# Nanobody substitutions against an IrrE N-terminal-like domain

The target is an IrrE N-terminal-like domain-containing protein from Micrococcales.

Target sequence: MDPELVALAEEMGWHVVYRDLGRRSGEVRSGGVIVINPRKGYLTQRMTLAHELGHVALGHDWGTRHDAAADERAADIWAAGVLIKPDDYRMAEEIVGSHPGALAKELGVTAGLVVYWQQHHQRRGTFLRVVRPAS

Starting nanobody, numbered sequentially along the chain: QVQLQESGGGLVQAGGSLRLSCAASGRIGIINVMGWYRQAPGKERELVATISNSGRTNYADSVRGRFTIARDNAKNTVYLQMNSLNPEDTAVYYCNAIGYDLGADKTYAYWGQGTQVTVSS

In silico complex, binder last:
């Protein structure tokens, strides 16, 4: 597991524990506990922890909510900001271009998280294009 | 650069009530979530309650129905109303805030120094 991400969880007052959750990847439990399924691969566990921390950071209800699509999207937008550092994005983009699928592979995340990063986080380190007048 | 200051702790008889307050000060960015933790001697820290900037609340099962968390966003202050107190509620109560610093593009967690609550039988 990514030690910086576990350190962030601890700073936020949440303990990370590992339990087999069957097909589920993770959950937020009462008492300040985030559960990660160790049966999943490293990148899935890392993305899952960032996602669950998004729920914590945004104050979403603990446990599972079947009608909370907006909360799931907000947690993923938050997770994209944590998992994708601006410098890492810039270096990846120089190597593979700006297509989300290629960036996802280079950055070790899903294409969906790359799209969220481009839409919600990229503008903070943006290029300003100067439109030259017709000469 | 944010400081959290708790107040309102003290000694109270079982069945009584206390109201804790925690005010955030300093150079405050966006505080998304405020909450209360507690730690009794020889026990692990327990998350008691949280409240988001939109008013969404979460409670530990051990306090639901007895404790109420509330927030004044204009003052960056969180309150914990503790009713029907019993000796098992005796602990140091810590205020916590989770925020976002737009300048650093980074999530921060802030902690108070704690206030003692003692419930006598």
């Amino acid at each position: 597991m990514d030690p910086e991400l576990v350190a962030l969880a601890e700073e936020m007052g949440w303990h990370v524990v590992y339990r087999d959750l069957g097909r589920r990847s993770g959950e937020v439990r009462s008492g300040g506990v985030i559960v990660i399924n160790p049966r999943k691969g490293y990148l899935t566990q890392r993305m899952t922890l960032a996602h669950e921390l998004g729920h914590v950071a945004l104050g979403h209800d603990w446990g599972t909510r079947h009608d909370a699509a907006a909360d799931e999207r907000a947690a993923d937008i938050w997770a994209a900001g944590v998992l994708i550092k601006p410098d890492d994005y810039r270096m990846a983009e120089e190597i593979v271009g700006s297509h989300p699928g290629a960036l996802a592979k280079e950055l070790g995340v899903t294409a969906g998280l790359v799209v969220y990063w481009q839409q919600h986080h990229q503008r903070r380190g943006t290029f300003l294009r100067v439109v030259r007048p017709a000469s | 650069q944010v400081q959290l200051q708790e107040s309102g702790g003290g000694l109270v008889q079982a069945g009584g009530s206390l109201r804790l307050s925690c005010a955030a000060s300093g150079r405050i960015g966006i505080i998304n979530v405020m909450g209360w933790y507690r730690q009794a001697p020889g026990k692990e820290r327990e998350l008691v309650a949280t409240i988001s900037n939109s008013g969404r609340t979460n409670y530990a099962d051990s306090v639901r129905g007895r404790f109420t968390i509330a927030r004044d966003n204009a003052k960056n202050t969180v309150y914990l109303q503790m009713n029907s107190l019993n000796p098992e509620d005796t602990a140091v109560y810590y205020c916590n805030a989770i925020g976002y610093d737009l300048g650093a593009d980074k999530t921060y967690a802030y902690w108070g120094q704690g206030t003692q609550v003692t419930v006598s039988s």

All structures and binding outcomes here come from computation and have not been measured.

## CDR2 and its neighbours

What happens when the binder's CDR2 takes S54T and G55R?

Prediction: Binding is expected to stay about the same. Neither position holds a steady contact with the target before or after, so the added bulk and charge apparently find no partner. The starting design remains the running best.

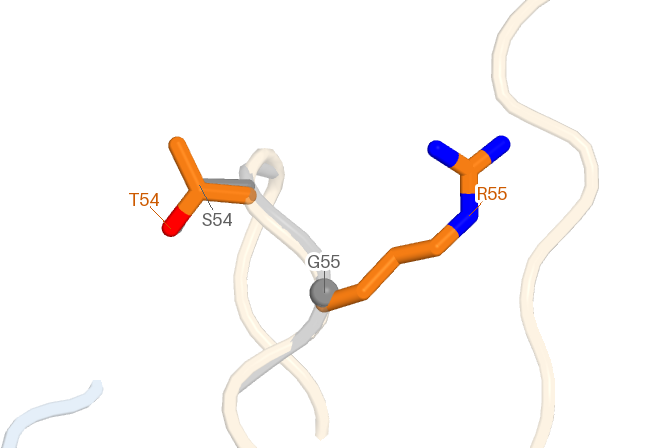
S54T and G55R, with old side chains gray and new ones orange; target residues, blue in these close-ups, are too distant to appear. In every panel, a dashed line is a polar contact in that particular model; a bond that most other predictions lack is treated as absent in the text.

How does the binder fare with T57H in CDR2 and Y108A in CDR3?

Prediction: The pair is predicted to boost binding. Binder position 57 only grazes target D61 with either side chain, and position 108 has no steady contact, so the contacts leave the gain unexplained. Both substitutions enter the running best.

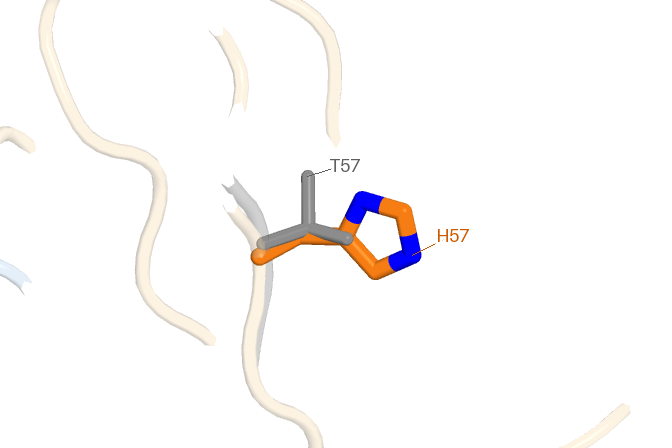
T57H, with no target residue near enough to draw.

What do S52D and Y59V, both in CDR2, do?

Prediction: Predicted affinity decreases sharply, and the model cannot place the binder with confidence. In the running best, binder S52 brushes target L58 and G59, and binder Y59 brushes target W62. A charge beside leucine may be costly, as may losing the aromatic ring. Neither substitution is kept.

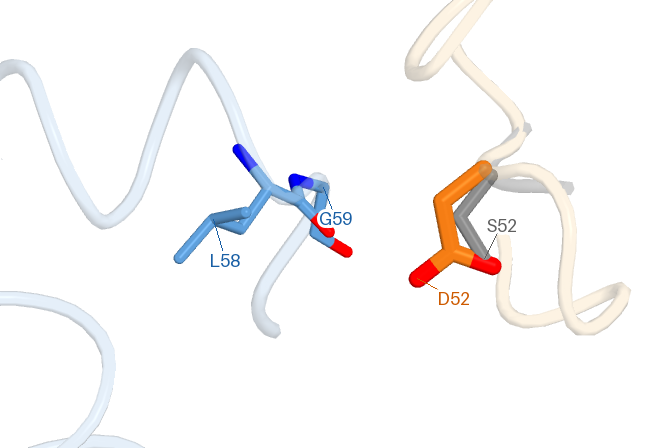
S52D laid onto the earlier pose, beside target L58 and G59.

## CDR3 and the other loops

What follows from R56A in CDR2 with I98W in CDR3?

Prediction: This round is predicted to diminish binding greatly, leaving no reliable pose. Binder R56 had rested against target H60 and formed salt bridges with target D61 and D71, which alanine cannot do. Binder I98 had fitted against target M12 and A57, where tryptophan may be too large. Either could explain the loss, and both are dropped.

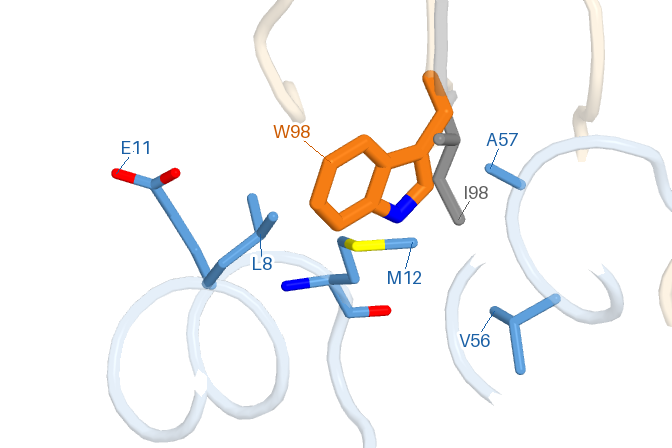
I98W laid onto the earlier pose, among target L8, E11, M12, V56 and A57.

What if CDR3 takes two glycines, D105G and K106G?

Prediction: Predicted affinity decreases. Binder D105 had only skimmed target G125 and T126, and binder K106 had no steady partner. The new G105 makes a backbone hydrogen bond to target R129, while G106 grazes target F127 and R129. Extra loop flexibility may outweigh these contacts. The running best is unchanged.

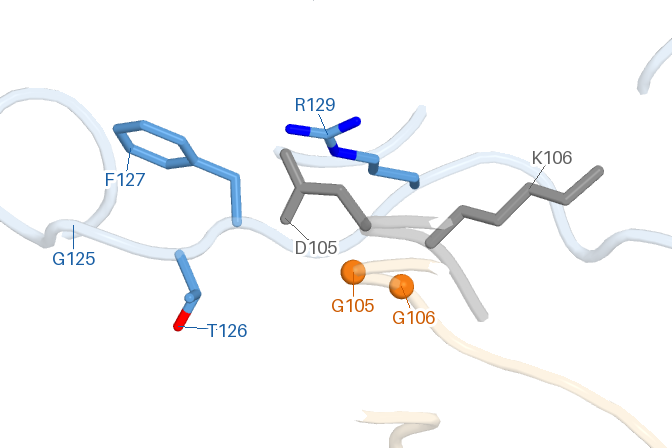
D105G and K106G near target G125, T126, F127 and R129.

How do N32V in CDR1 and T50D in CDR2 affect the complex?

Prediction: A large drop in binding is predicted, with no dependable pose. Binder N32 had lightly touched target A57, and binder T50 target W62. Aspartate may be poorly hydrated beside that ring, though valine could also be responsible. Both are discarded.

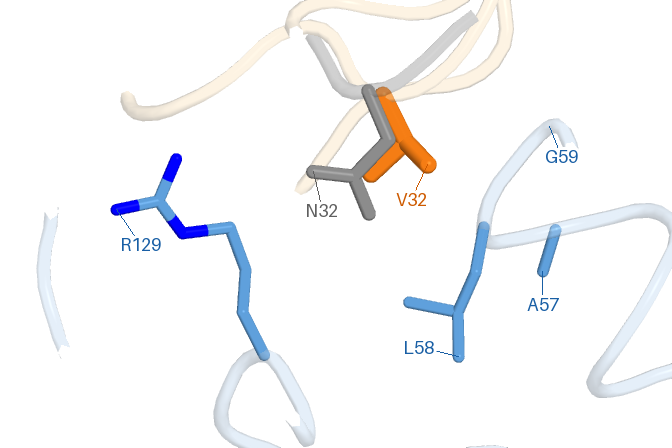
N32V laid onto the earlier pose, near target A57, L58, G59 and R129.

What comes of Y59I in CDR2 with N96D in CDR3?

Prediction: Predicted affinity falls steeply, and the binder's position becomes uncertain. Binder Y59 had grazed target W62, and binder N96 target M12. Aspartate trades a hydrogen-bond donor for a charge, which may suit this spot poorly. Both replacements of Y59 accompany large losses, but neither is tested alone. Nothing is carried forward.

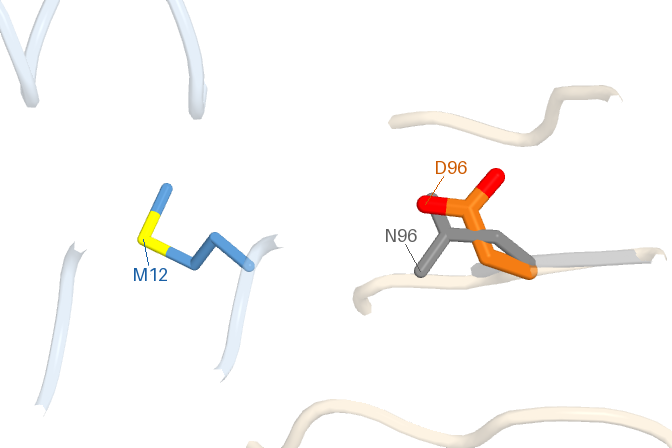
N96D laid onto the earlier pose, next to target M12.

What is the effect of N32Y together with T50L?

Prediction: These are predicted to diminish binding severely, again without a trustworthy pose. The small polar originals had made light contact with target A57 and W62, respectively. Larger side chains may crowd the interface, although that would not explain the earlier loss with valine and aspartate. The running best stands.

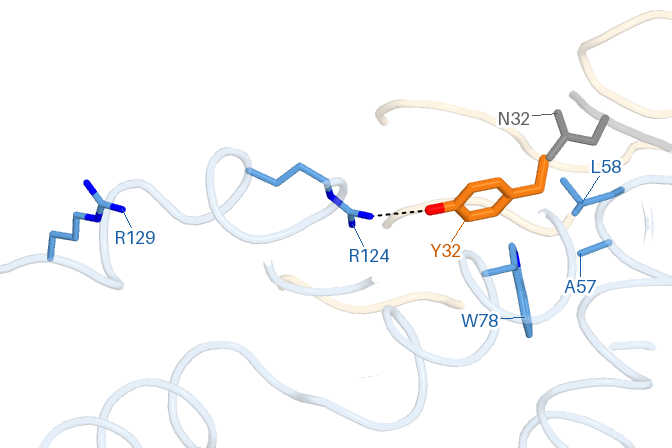
N32Y with target A57, L58, W78, R124 and R129.

## The loops facing the target's helices

What do N53D in CDR2 and T107W in CDR3 bring?

Prediction: Predicted affinity increases. Binder T107 had lain against target W78, and tryptophan reaches both W78 and target A57, plausibly covering more nonpolar surface. Hydrogen bonds also appear from binder N96 to the backbone of target M12, and from the backbone of binder A109 to target E11. Position 53 has no steady contact either way. The contacts point toward W107, but the two substitutions are tested together and both are kept.

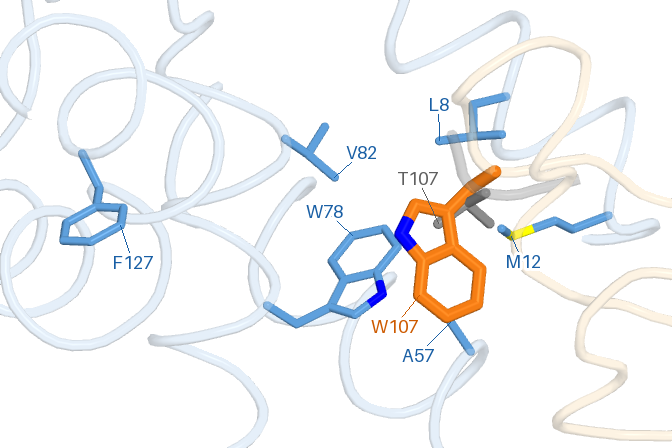
T107W among target L8, M12, A57, W78, V82 and F127.

How does the design respond to V33P in CDR1 and Y100E in CDR3?

Prediction: The pair is predicted to diminish binding greatly. Binder V33 had skimmed target V56 through G59, and binder Y100 target R124. Now P33 presses against target A57 and L58, and E100 forms a salt bridge with target R123.

However, the pose shifts. Binder framework residue Y37 loses its hydrogen bonds to the backbone of target M12 and G13, along with its packing against G13. The new contacts apparently cannot compensate, and both substitutions are dropped.

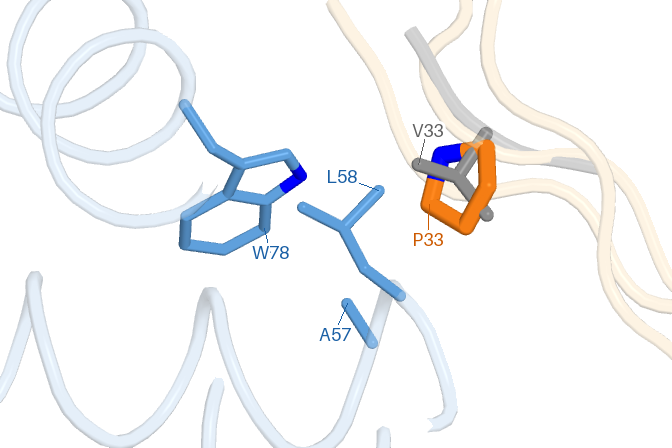
V33P, with the old binder laid onto the new pose, near target A57, L58 and W78.

What happens with I30V in CDR1 and K106R in CDR3?

Prediction: This round is predicted to boost binding. Binder K106 had no steady contact, whereas arginine forms a salt bridge with target E11, perhaps helped by its reach and broad charged tip. Position 30 has no steady partner before or after. The bridge is a plausible but unisolated cause, and both substitutions join the running best.

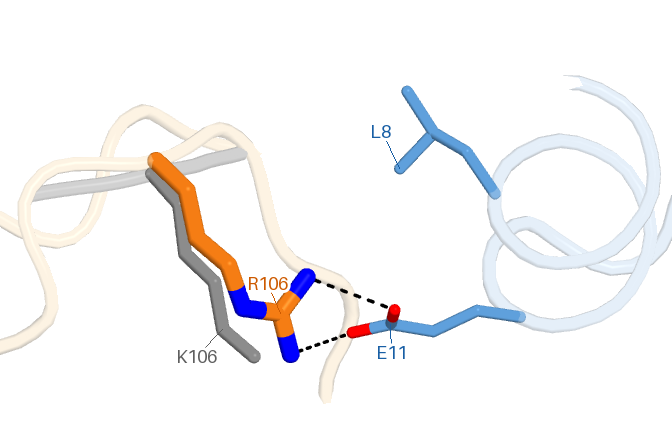
K106R beside target L8 and E11.

## Around target H60 and W78

What if N32Y is paired with R56W?

Prediction: Predicted affinity decreases. Binder position 32 moves from grazing target A57 and L58 to packing against target W78. Binder W56 lies against target L58 and H60 but cannot keep arginine's salt bridges to target D61 and D71. The pose shifts, and binder Y37 again loses its hold on target M12 and G13. Both replacements of R56 accompany losses, suggesting that its charge matters. Neither substitution is retained.

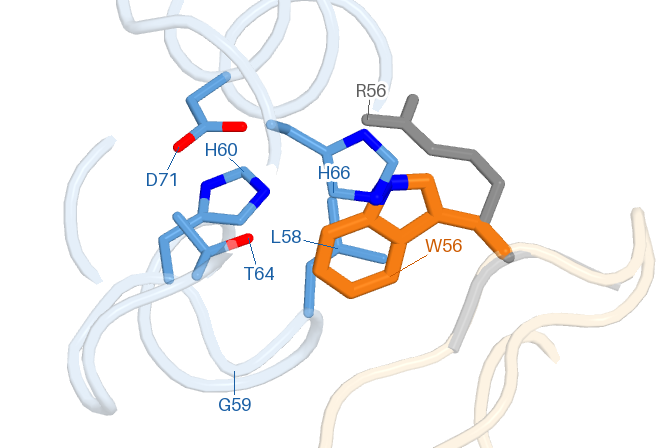
R56W, with the old binder laid onto the new pose, near target L58, H60 and D71.

How do two CDR3 leucines, R106L and W107L, perform?

Prediction: Predicted affinity decreases markedly. Binder L106 rests against target R129 in place of the salt bridge to target E11. Binder L107 keeps target W78, loses A57, and gains packing with L128 and a backbone hydrogen bond with R129.

The hydrogen bonds from binder N96 and A109 disappear, as does the packing of binder T50 against target W62. The loop seems to trade its contacts for less useful ones, and the running best stays.

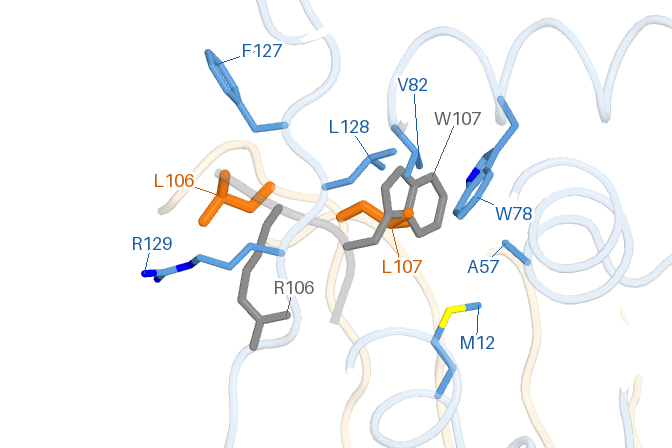
R106L and W107L with target A57, W78, L128 and R129.

What results from T50W in CDR2 and L102Y in CDR3?

Prediction: They are predicted to diminish binding. Binder T50 had packed against target W62, and tryptophan spreads across target G59 through W62. Position 102 has no steady contact in either form. The pose shifts: binder R56 loses target H60 and D61, and binder N58 loses its hydrogen bond to the H60 backbone. The large ring may displace these neighbours. Both substitutions are set aside.

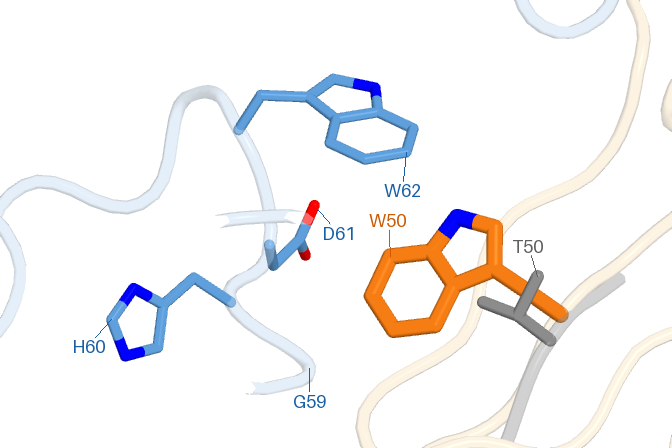
T50W against target G59, H60, D61 and W62.

What about D105G with W107F, both in CDR3?

Prediction: Predicted affinity drops substantially. Binder position 105 has no steady contact before or after. Binder F107 still meets target W78 but no longer reaches A57, while binder V33 gains packing against target L58. Like threonine and leucine, phenylalanine may be too small to span the patch. D105G also features in an earlier loss, however, so it may share the blame. Neither is kept.

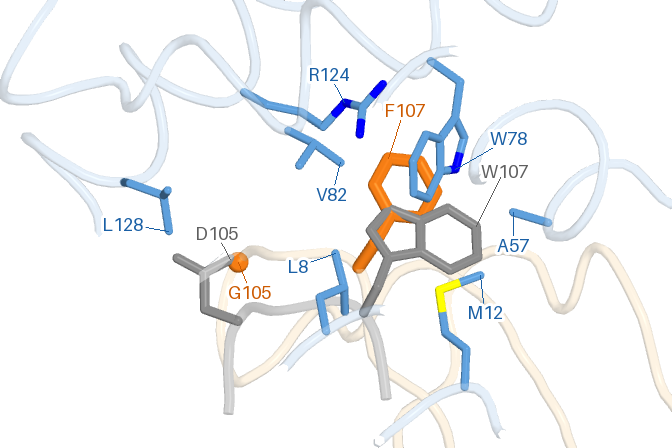
W107F and D105G near target M12, A57, W78 and V82.

## The whole interface

The overall best design carries I30V, N53D, T57H, K106R, T107W and Y108A. It is predicted to bind far better than the start, with a confidently modelled interface.

Final sequence: QVQLQESGGGLVQAGGSLRLSCAASGRIGVINVMGWYRQAPGKERELVATISDSGRHNYADSVRGRFTIARDNAKNTVYLQMNSLNPEDTAVYYCNAIGYDLGADRWAAYWGQGTQVTVSS

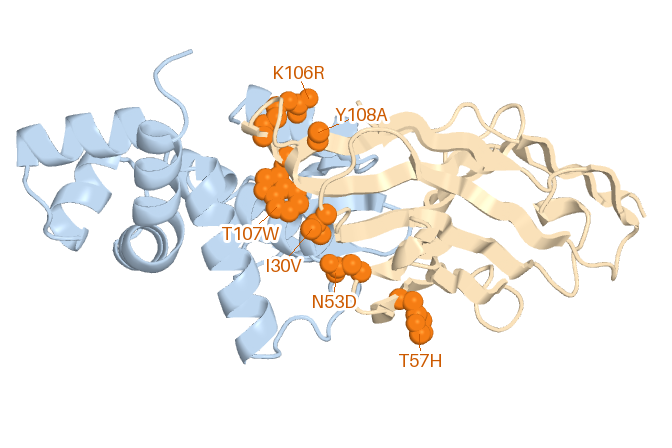
The final complex, with the target pale blue, the binder pale orange and side chains that differ from the start as orange spheres.

The predictions favor positive charges facing the target's acids: binder R56 for target D61 and D71, and binder R106 for target E11. They favor tryptophan at binder 107, spanning target A57 and W78, and a moderate hydrophobic side chain such as I98 against target M12 and A57. Around target W62, they favor the binder's hydrophobic L47 and small T50.

The favored pose also keeps hydrogen bonds to the target's backbone: binder Y37 to M12 and G13, binder N96 to M12, binder N58 to H60 and W62, and binder W111 to E11. Binder A109 adds packing against target E11 and M12.

The predictions disfavor pairs of substitutions that remove the salt bridges, shrink W107, or gain contacts while dislodging Y37 or N58. They also advise caution at binder positions 32, 50 and 59, where every replacement tried accompanies a predicted loss, though always alongside a second substitution.